# Nanobody design against a Saccharomonospora DUF1905 domain-containing protein

Target sequence: MITEFDARLWVWDPERRDSWMFATLPEDLAEDIRALAGPRRGFGSSRVRVGIGATRWSTSVFPDRTRGYLLPVKRAVRRAEGLRPGDVATVSLELLEL

Starting nanobody: QVQLVESGGGSVQAGGSLRLSCAASGSISSIDDMGWYRQAPGKQRELVAAIYSLGFTNYADFVKGRFTISRDNAKNTVYLQMNSLKPEDTAVYYCKAARTGRRNPGLIYDYWGQGTQVTVSS

In silico complex, binder last:
Amino acid sequence: MITEFDARLWVWDPERRDSWMFATLPEDLAEDIRALAGPRRGFGSSRVRVGIGATRWSTSVFPDRTRGYLLPVKRAVRRAEGLRPGDVATVSLELLEL
Amino acid sequence: QVQLVESGGGSVQAGGSLRLSCAASGSISSIDDMGWYRQAPGKQRELVAAIYSLGFTNYADFVKGRFTISRDNAKNTVYLQMNSLKPEDTAVYYCKAARTGRRNPGLIYDYWGQGTQVTVSS
Repeated sequence: MITEFDARLWVWDPERRDSWMFATLPEDLAEDIRALAGPRRGFGSSRVRVGIGATRWSTSVFPDRTRGYLLPVKRAVRRAEGLRPGDVATVSLELLEL
Repeated sequence: QVQLVESGGGSVQAGGSLRLSCAASGSISSIDDMGWYRQAPGKQRELVAAIYSLGFTNYADFVKGRFTISRDNAKNTVYLQMNSLKPEDTAVYYCKAARTGRRNPGLIYDYWGQGTQVTVSS
């Protein structure tokens, strides 16, 4: 199942130059991921294939107590796609279920 | 095969502190995530804290800032500093490690320690 959504990008700690950038998943997608975690593995993270612009990669989305689920955006992806904090990116996301 | 060995459990009076350690050993290339669960008598095993490979942490609501998880990636070791302990924290604490599959990145492999007893008396 592939879902597409727009997300505003933000940084974990804006006072650190090496801080991670994240996209917060829409609430309805976060609810779907929680419901699909029937055979729970890991620590509530879910494996995904992600696309932004021309870049595709595999990573995990992580549960967050207040935000639902967070998608980390690697520095290499930020550079390849010219992403800055505050930008809105179109994200394609596929859950890697097996 | 990965083995997890917990240490640092024991008995302490309410208000006291304990530091749990969990060392991973065996044929591992890397462990992605590590964390702690606990199981009190008559209760189900529940998450206490997790630390992900990126350094991001997640805590159960009952922790309320009393516990801190940390990780030494060079030693494949996770720590749980437990402060302001209460009798309701009495449980067996289990270390858990998780990694993703190399050939199938959608698969997650979990490894469990044997557990260490924590007893908090009034």

## The site

The binder's Asp33, Tyr37, Leu47, Ala50, Tyr52, Lys96 and Ala98 surround Phe43 on a target loop. CDR2 also covers a hydrophobic target patch that includes Trp12, Trp20 and Phe62, while CDR3 runs past target Arg41 and Arg47. Numbering is sequential along each chain and follows no antibody scheme.

All structures here are computed, and every effect on binding reflects a prediction model's rating of the interface, not a measurement. Each variant edits the baseline, meaning the best binder so far, and is compared with it.

## CDR2 and CDR3 around target Phe43 and Arg47

Changing Tyr52 to Ala and Gly106 to Ser decreases predicted affinity. Tyr52 lies against target Phe43 and Phe62 and hydrogen-bonds to the Phe43 backbone, whereas Gly106 only grazes the target. Losing the ring is the likelier cause, but the variant cannot be placed reliably.

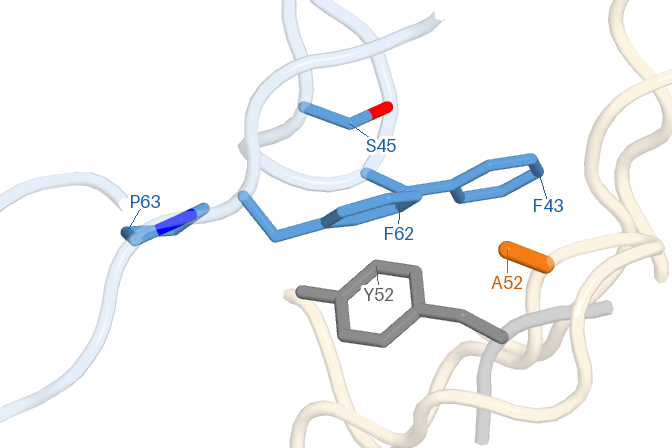
Tyr52 to Ala near target Phe43, Ser45, Phe62 and Pro63, with the old side chain gray, the new one orange and target residues blue. The close-ups each come from a single predicted structure, whose polar contacts are dashed; the description keeps to bonds found in a majority of the models.

With Tyr52 to Phe and Tyr109 to Ala, predicted affinity holds steady, and the baseline stays. Phe52 gives up the hydrogen bond but touches target Phe43, Ser45, Phe62 and Pro63, suggesting that the ring matters more than the hydroxyl here. Position 109 loses only a marginal contact with target Arg41.

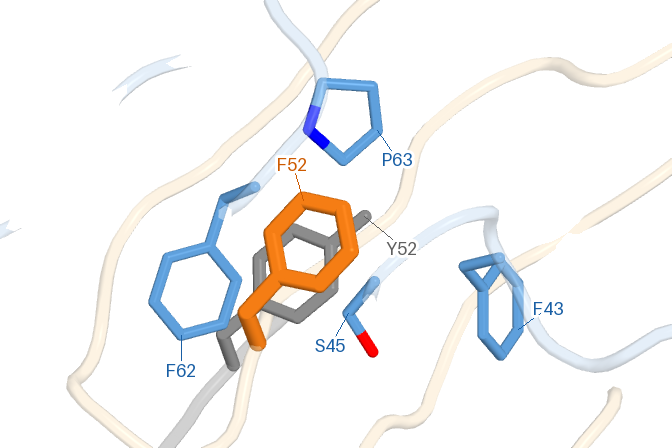
Tyr52 to Phe beside target Phe43, Ser45, Phe62 and Pro63.

Ala97 to Met is about level by the score and is not kept. The alanine only brushes target Phe43, and the longer methionine finds no lasting partner on the target.

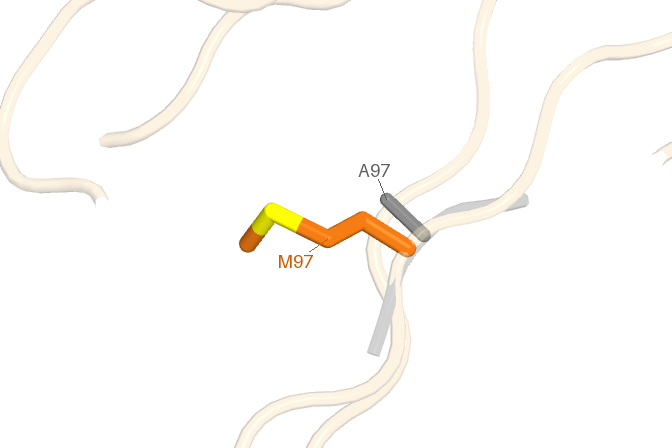
Ala97 to Met, with no target residue close enough to draw.

Thr100 to Val increases predicted affinity and becomes the baseline. Both side chains rest against target Arg47. Valine replaces a hydroxyl with a methyl, which may better suit the hydrocarbon stretch of that arginine.

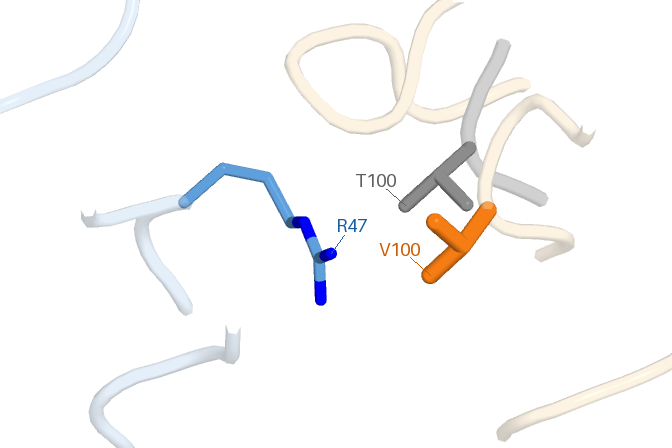
Thr100 to Val beside target Arg47.

## The Phe43 pocket and its flanks

The variant combining Gly35 to Phe and Tyr52 to Trp is far inferior by the score and has no dependable pose. Both positions border target Phe43 in the baseline, so either larger side chain could crowd its pocket.

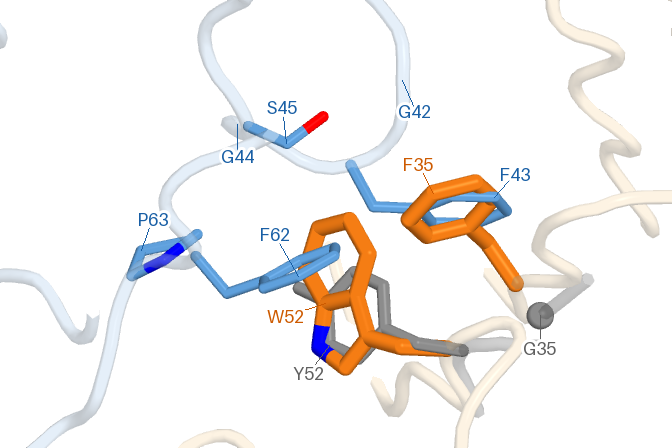
Tyr52 to Trp and Gly35 to Phe, overlaid on the earlier pose near target Gly42, Phe43, Ser45 and Phe62.

Editing Ala50 to Leu and Pro105 to Gln sharply decreases predicted affinity. In the baseline, Ala50 touches target Phe43 and the Pro105 backbone hydrogen-bonds to target Arg47. Leucine may overfill the pocket, or losing proline may loosen CDR3, but the variant's placement is too uncertain to tell.

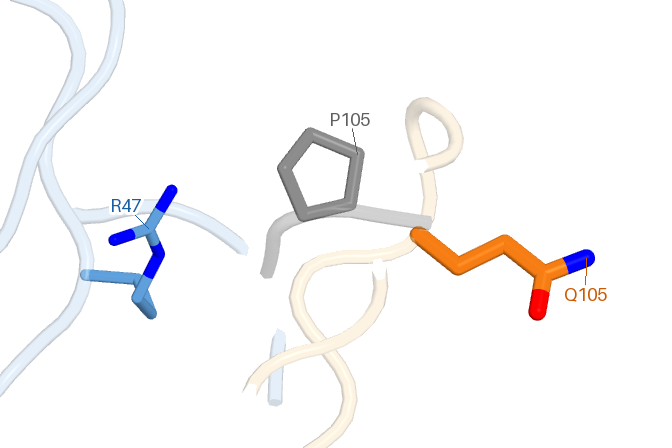
Pro105 to Gln, overlaid on the earlier pose beside target Arg47.

Leu54 to Phe together with Lys96 to Leu is superior by the score, and both edits enter the baseline. Phe54 meets the same target residues as leucine did (Trp20, Phe62 and Pro72), with a broader, aromatic surface. Leu96 keeps the contact with target Phe43 and adds Gly42, whose backbone gains a hydrogen bond from binder Tyr37. This variant alone cannot divide the credit.

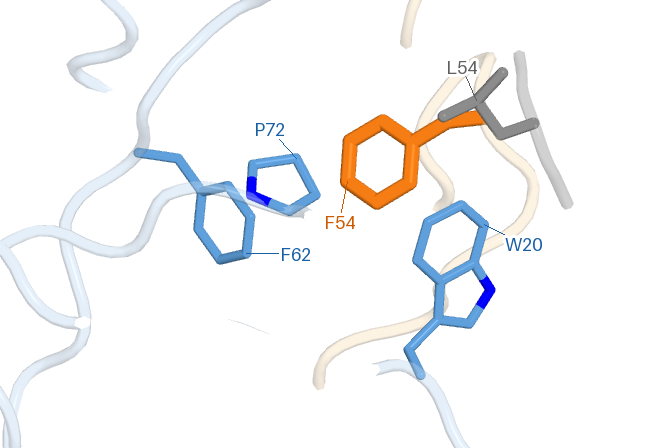
Leu54 to Phe among target Trp20, Phe62 and Pro72, with the old binder overlaid on the new pose.

Ala98 to Asp decreases predicted affinity. Both residues touch target Phe43, so the cost probably comes from partly burying a carboxylate against a nonpolar ring.

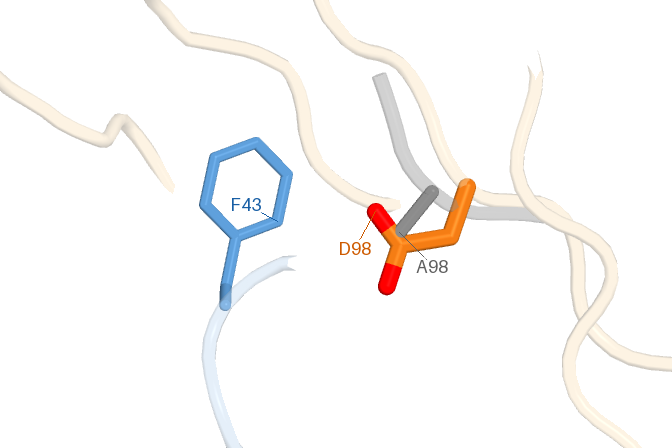
Ala98 to Asp beside target Phe43.

Pairing Phe56 to Tyr with Ala98 to Asp is also inferior by the score. Tyr56 gains a hydrogen bond to target Asp64 and trades contacts with target Trp20 and Phe62 for Leu70. Asp98, again against target Phe43, is unfavorable by itself, so the tyrosine's effect remains unclear.

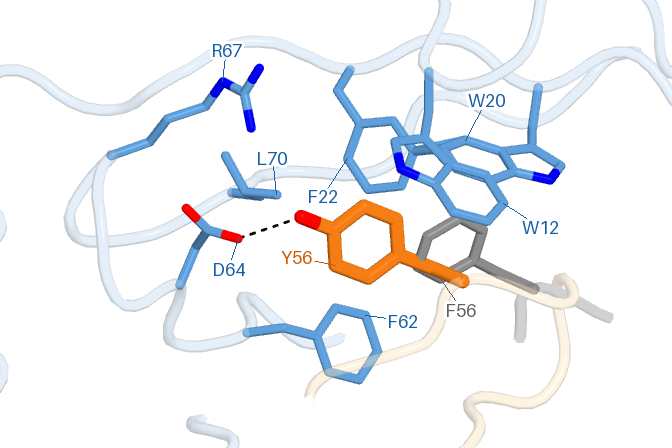
Phe56 to Tyr among target Trp12, Trp20, Phe22, Phe62, Asp64 and Leu70.

With Val100 to Thr and Asp110 to Asn, predicted affinity decreases steeply, and no trustworthy pose emerges. The first edit undoes the earlier gain at target Arg47. The second removes a negative charge near target Arg41, from a residue that hydrogen-bonds to the target's Gly42 backbone. Both may contribute.

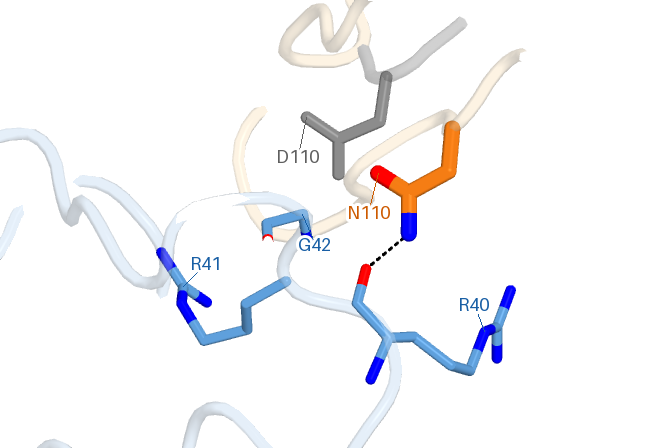
Asp110 to Asn near target Arg40, Arg41 and Gly42.

## The Trp12 patch and the Gly42 backbone

Asn58 to Ile leaves predicted affinity essentially unchanged and is not adopted. Asparagine skims target Trp12, Phe62 and Asp64, while isoleucine settles against Trp12 with no evident benefit.

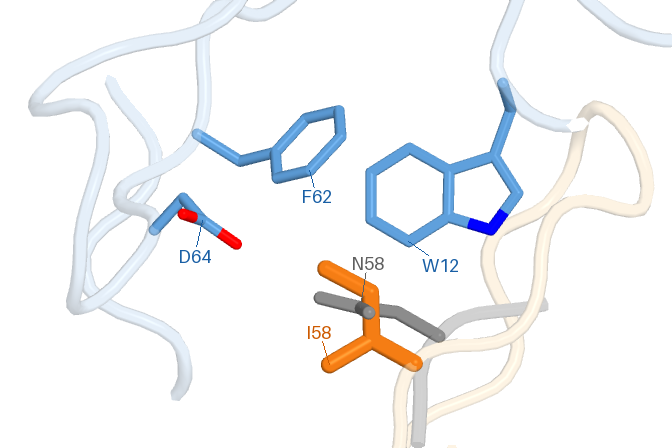
Asn58 to Ile near target Trp12, Phe62 and Asp64.

Combining Phe56 to Tyr with Thr57 to Pro increases predicted affinity, and the pair joins the baseline. Tyr56 again hydrogen-bonds to target Asp64, and Pro57 reaches target Trp12, where threonine had no stable contact. Binder Tyr52 and Asn58 gain hydrogen bonds to the target backbone at Pro63 and Arg65, respectively. Proline may hold CDR2 in a suitable shape, though neither edit is tested alone.

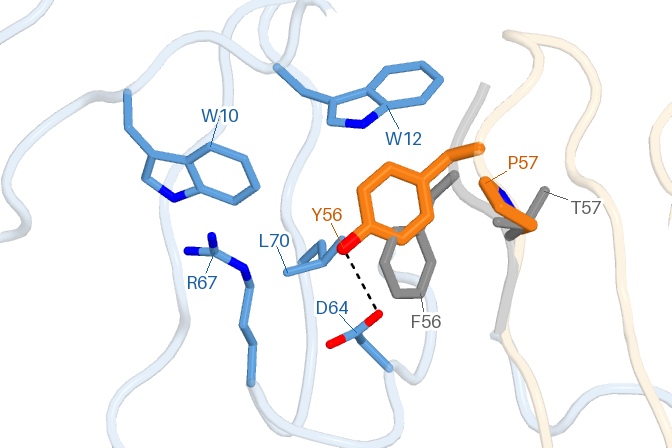
Phe56 to Tyr and Thr57 to Pro near target Trp12, Asp64 and Leu70, with the old binder overlaid on the new pose.

Reverting Leu96 to Lys is roughly equivalent by the score, so leucine stays. Lysine still touches target Phe43 and takes over from binder Tyr37 in hydrogen-bonding to the target's Gly42 backbone. This tolerance suggests that Phe54 drove the earlier paired gain, although the baseline has since changed.

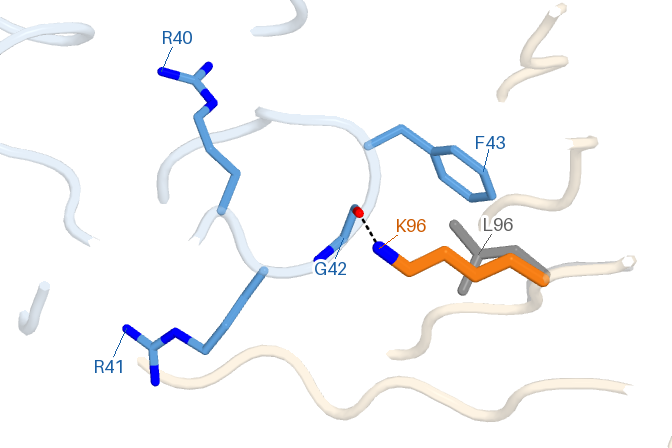
Leu96 to Lys beside target Arg40, Arg41, Gly42 and Phe43.

## CDR2 and its neighboring loops

Gly35 to Asp with Gly55 to Ile greatly decreases predicted affinity and leaves the binder's placement unresolved. The glycines lightly touch target Phe43 and Trp12, respectively. Both tested replacements of Gly35 accompany large losses, hinting at limited room, but each comes with a second edit. Isoleucine could also strain the CDR2 turn.

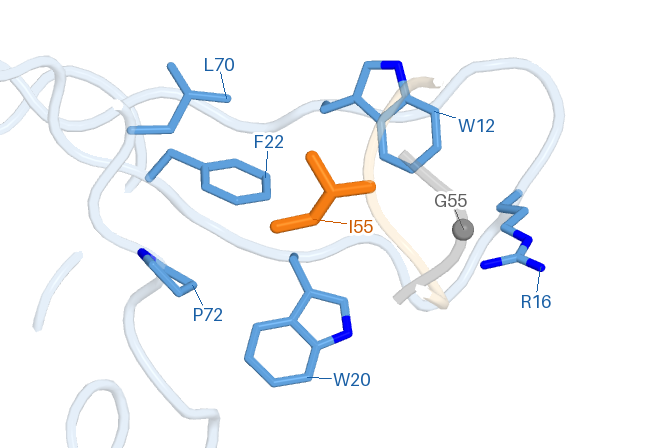
Gly55 to Ile, overlaid on the earlier pose near target Trp12, Trp20, Phe22 and Leu70.

The variant with Tyr52 to Ile and Pro57 to Leu is far inferior by the score. Neither new residue holds a contact, so position 52 loses target Phe62 and Pro63, and position 57 loses target Trp12. Binder Asn58 also releases target Asp64 and Arg65, consistent with a wider shift of CDR2.

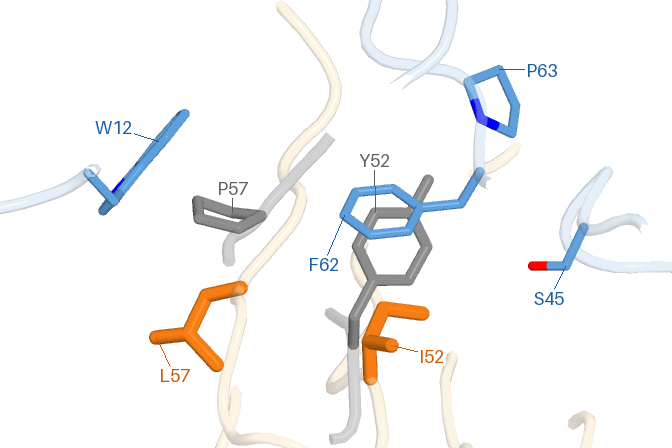
Tyr52 to Ile and Pro57 to Leu near target Trp12, Ser45, Phe62 and Pro63.

Changing Tyr52 to Phe and Val100 to Trp decreases predicted affinity. Phe52 stays against target Phe62 but lacks the hydrogen bond to target Pro63. Trp100 still touches target Arg47, yet binder Pro105 loses its backbone hydrogen bond to that residue. Since Phe52 was tolerated earlier, tryptophan's bulk is a plausible cause, though the hydroxyl may matter more in this baseline.

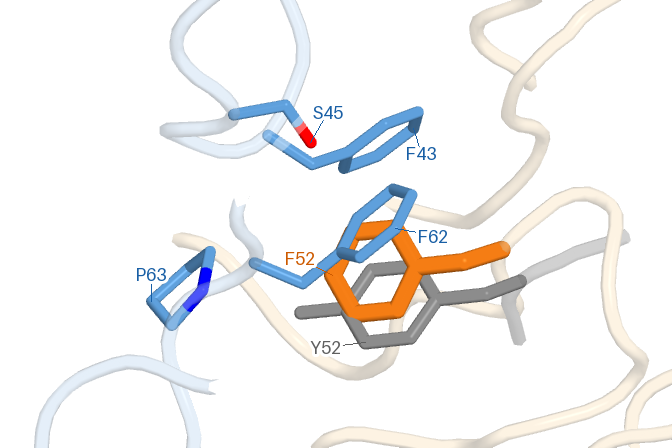
Tyr52 to Phe among target Phe43, Ser45, Phe62 and Pro63.

## The whole interface

The best design overall is: QVQLVESGGGSVQAGGSLRLSCAASGSISSIDDMGWYRQAPGKQRELVAAIYSFGYPNYADFVKGRFTISRDNAKNTVYLQMNSLKPEDTAVYYCLAARVGRRNPGLIYDYWGQGTQVTVSS

It carries Leu54 to Phe, Phe56 to Tyr, Thr57 to Pro, Lys96 to Leu and Thr100 to Val. It is far superior to the start by the score, and its interface is predicted with moderate confidence.

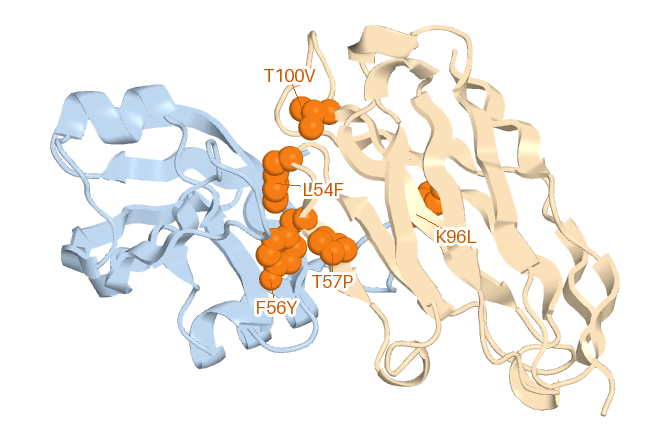
The final complex, with the target pale blue, the binder pale orange and side chains that differ from the start as orange spheres.

The predictions favor a binder that leaves room for target Phe43, with small residues at binder positions 35, 50 and 98 and a tyrosine at 52, where phenylalanine is tolerated in at least one setting. Position 96 accepts leucine or lysine. Over the target's aromatic patch, they favor Phe54 and the Tyr56–Pro57 pair, which combines nonpolar contact with a hydrogen bond to target Asp64. Beside target Arg47, they favor a compact, nonpolar valine at 100.

The clearest thing to avoid is aspartate at binder position 98. On the weaker evidence of paired edits, the predictions also disfavor removing or enlarging the ring at 52, adding bulk at 35, 50 or 100, and replacing Gly55, Pro57, Pro105 or Asp110.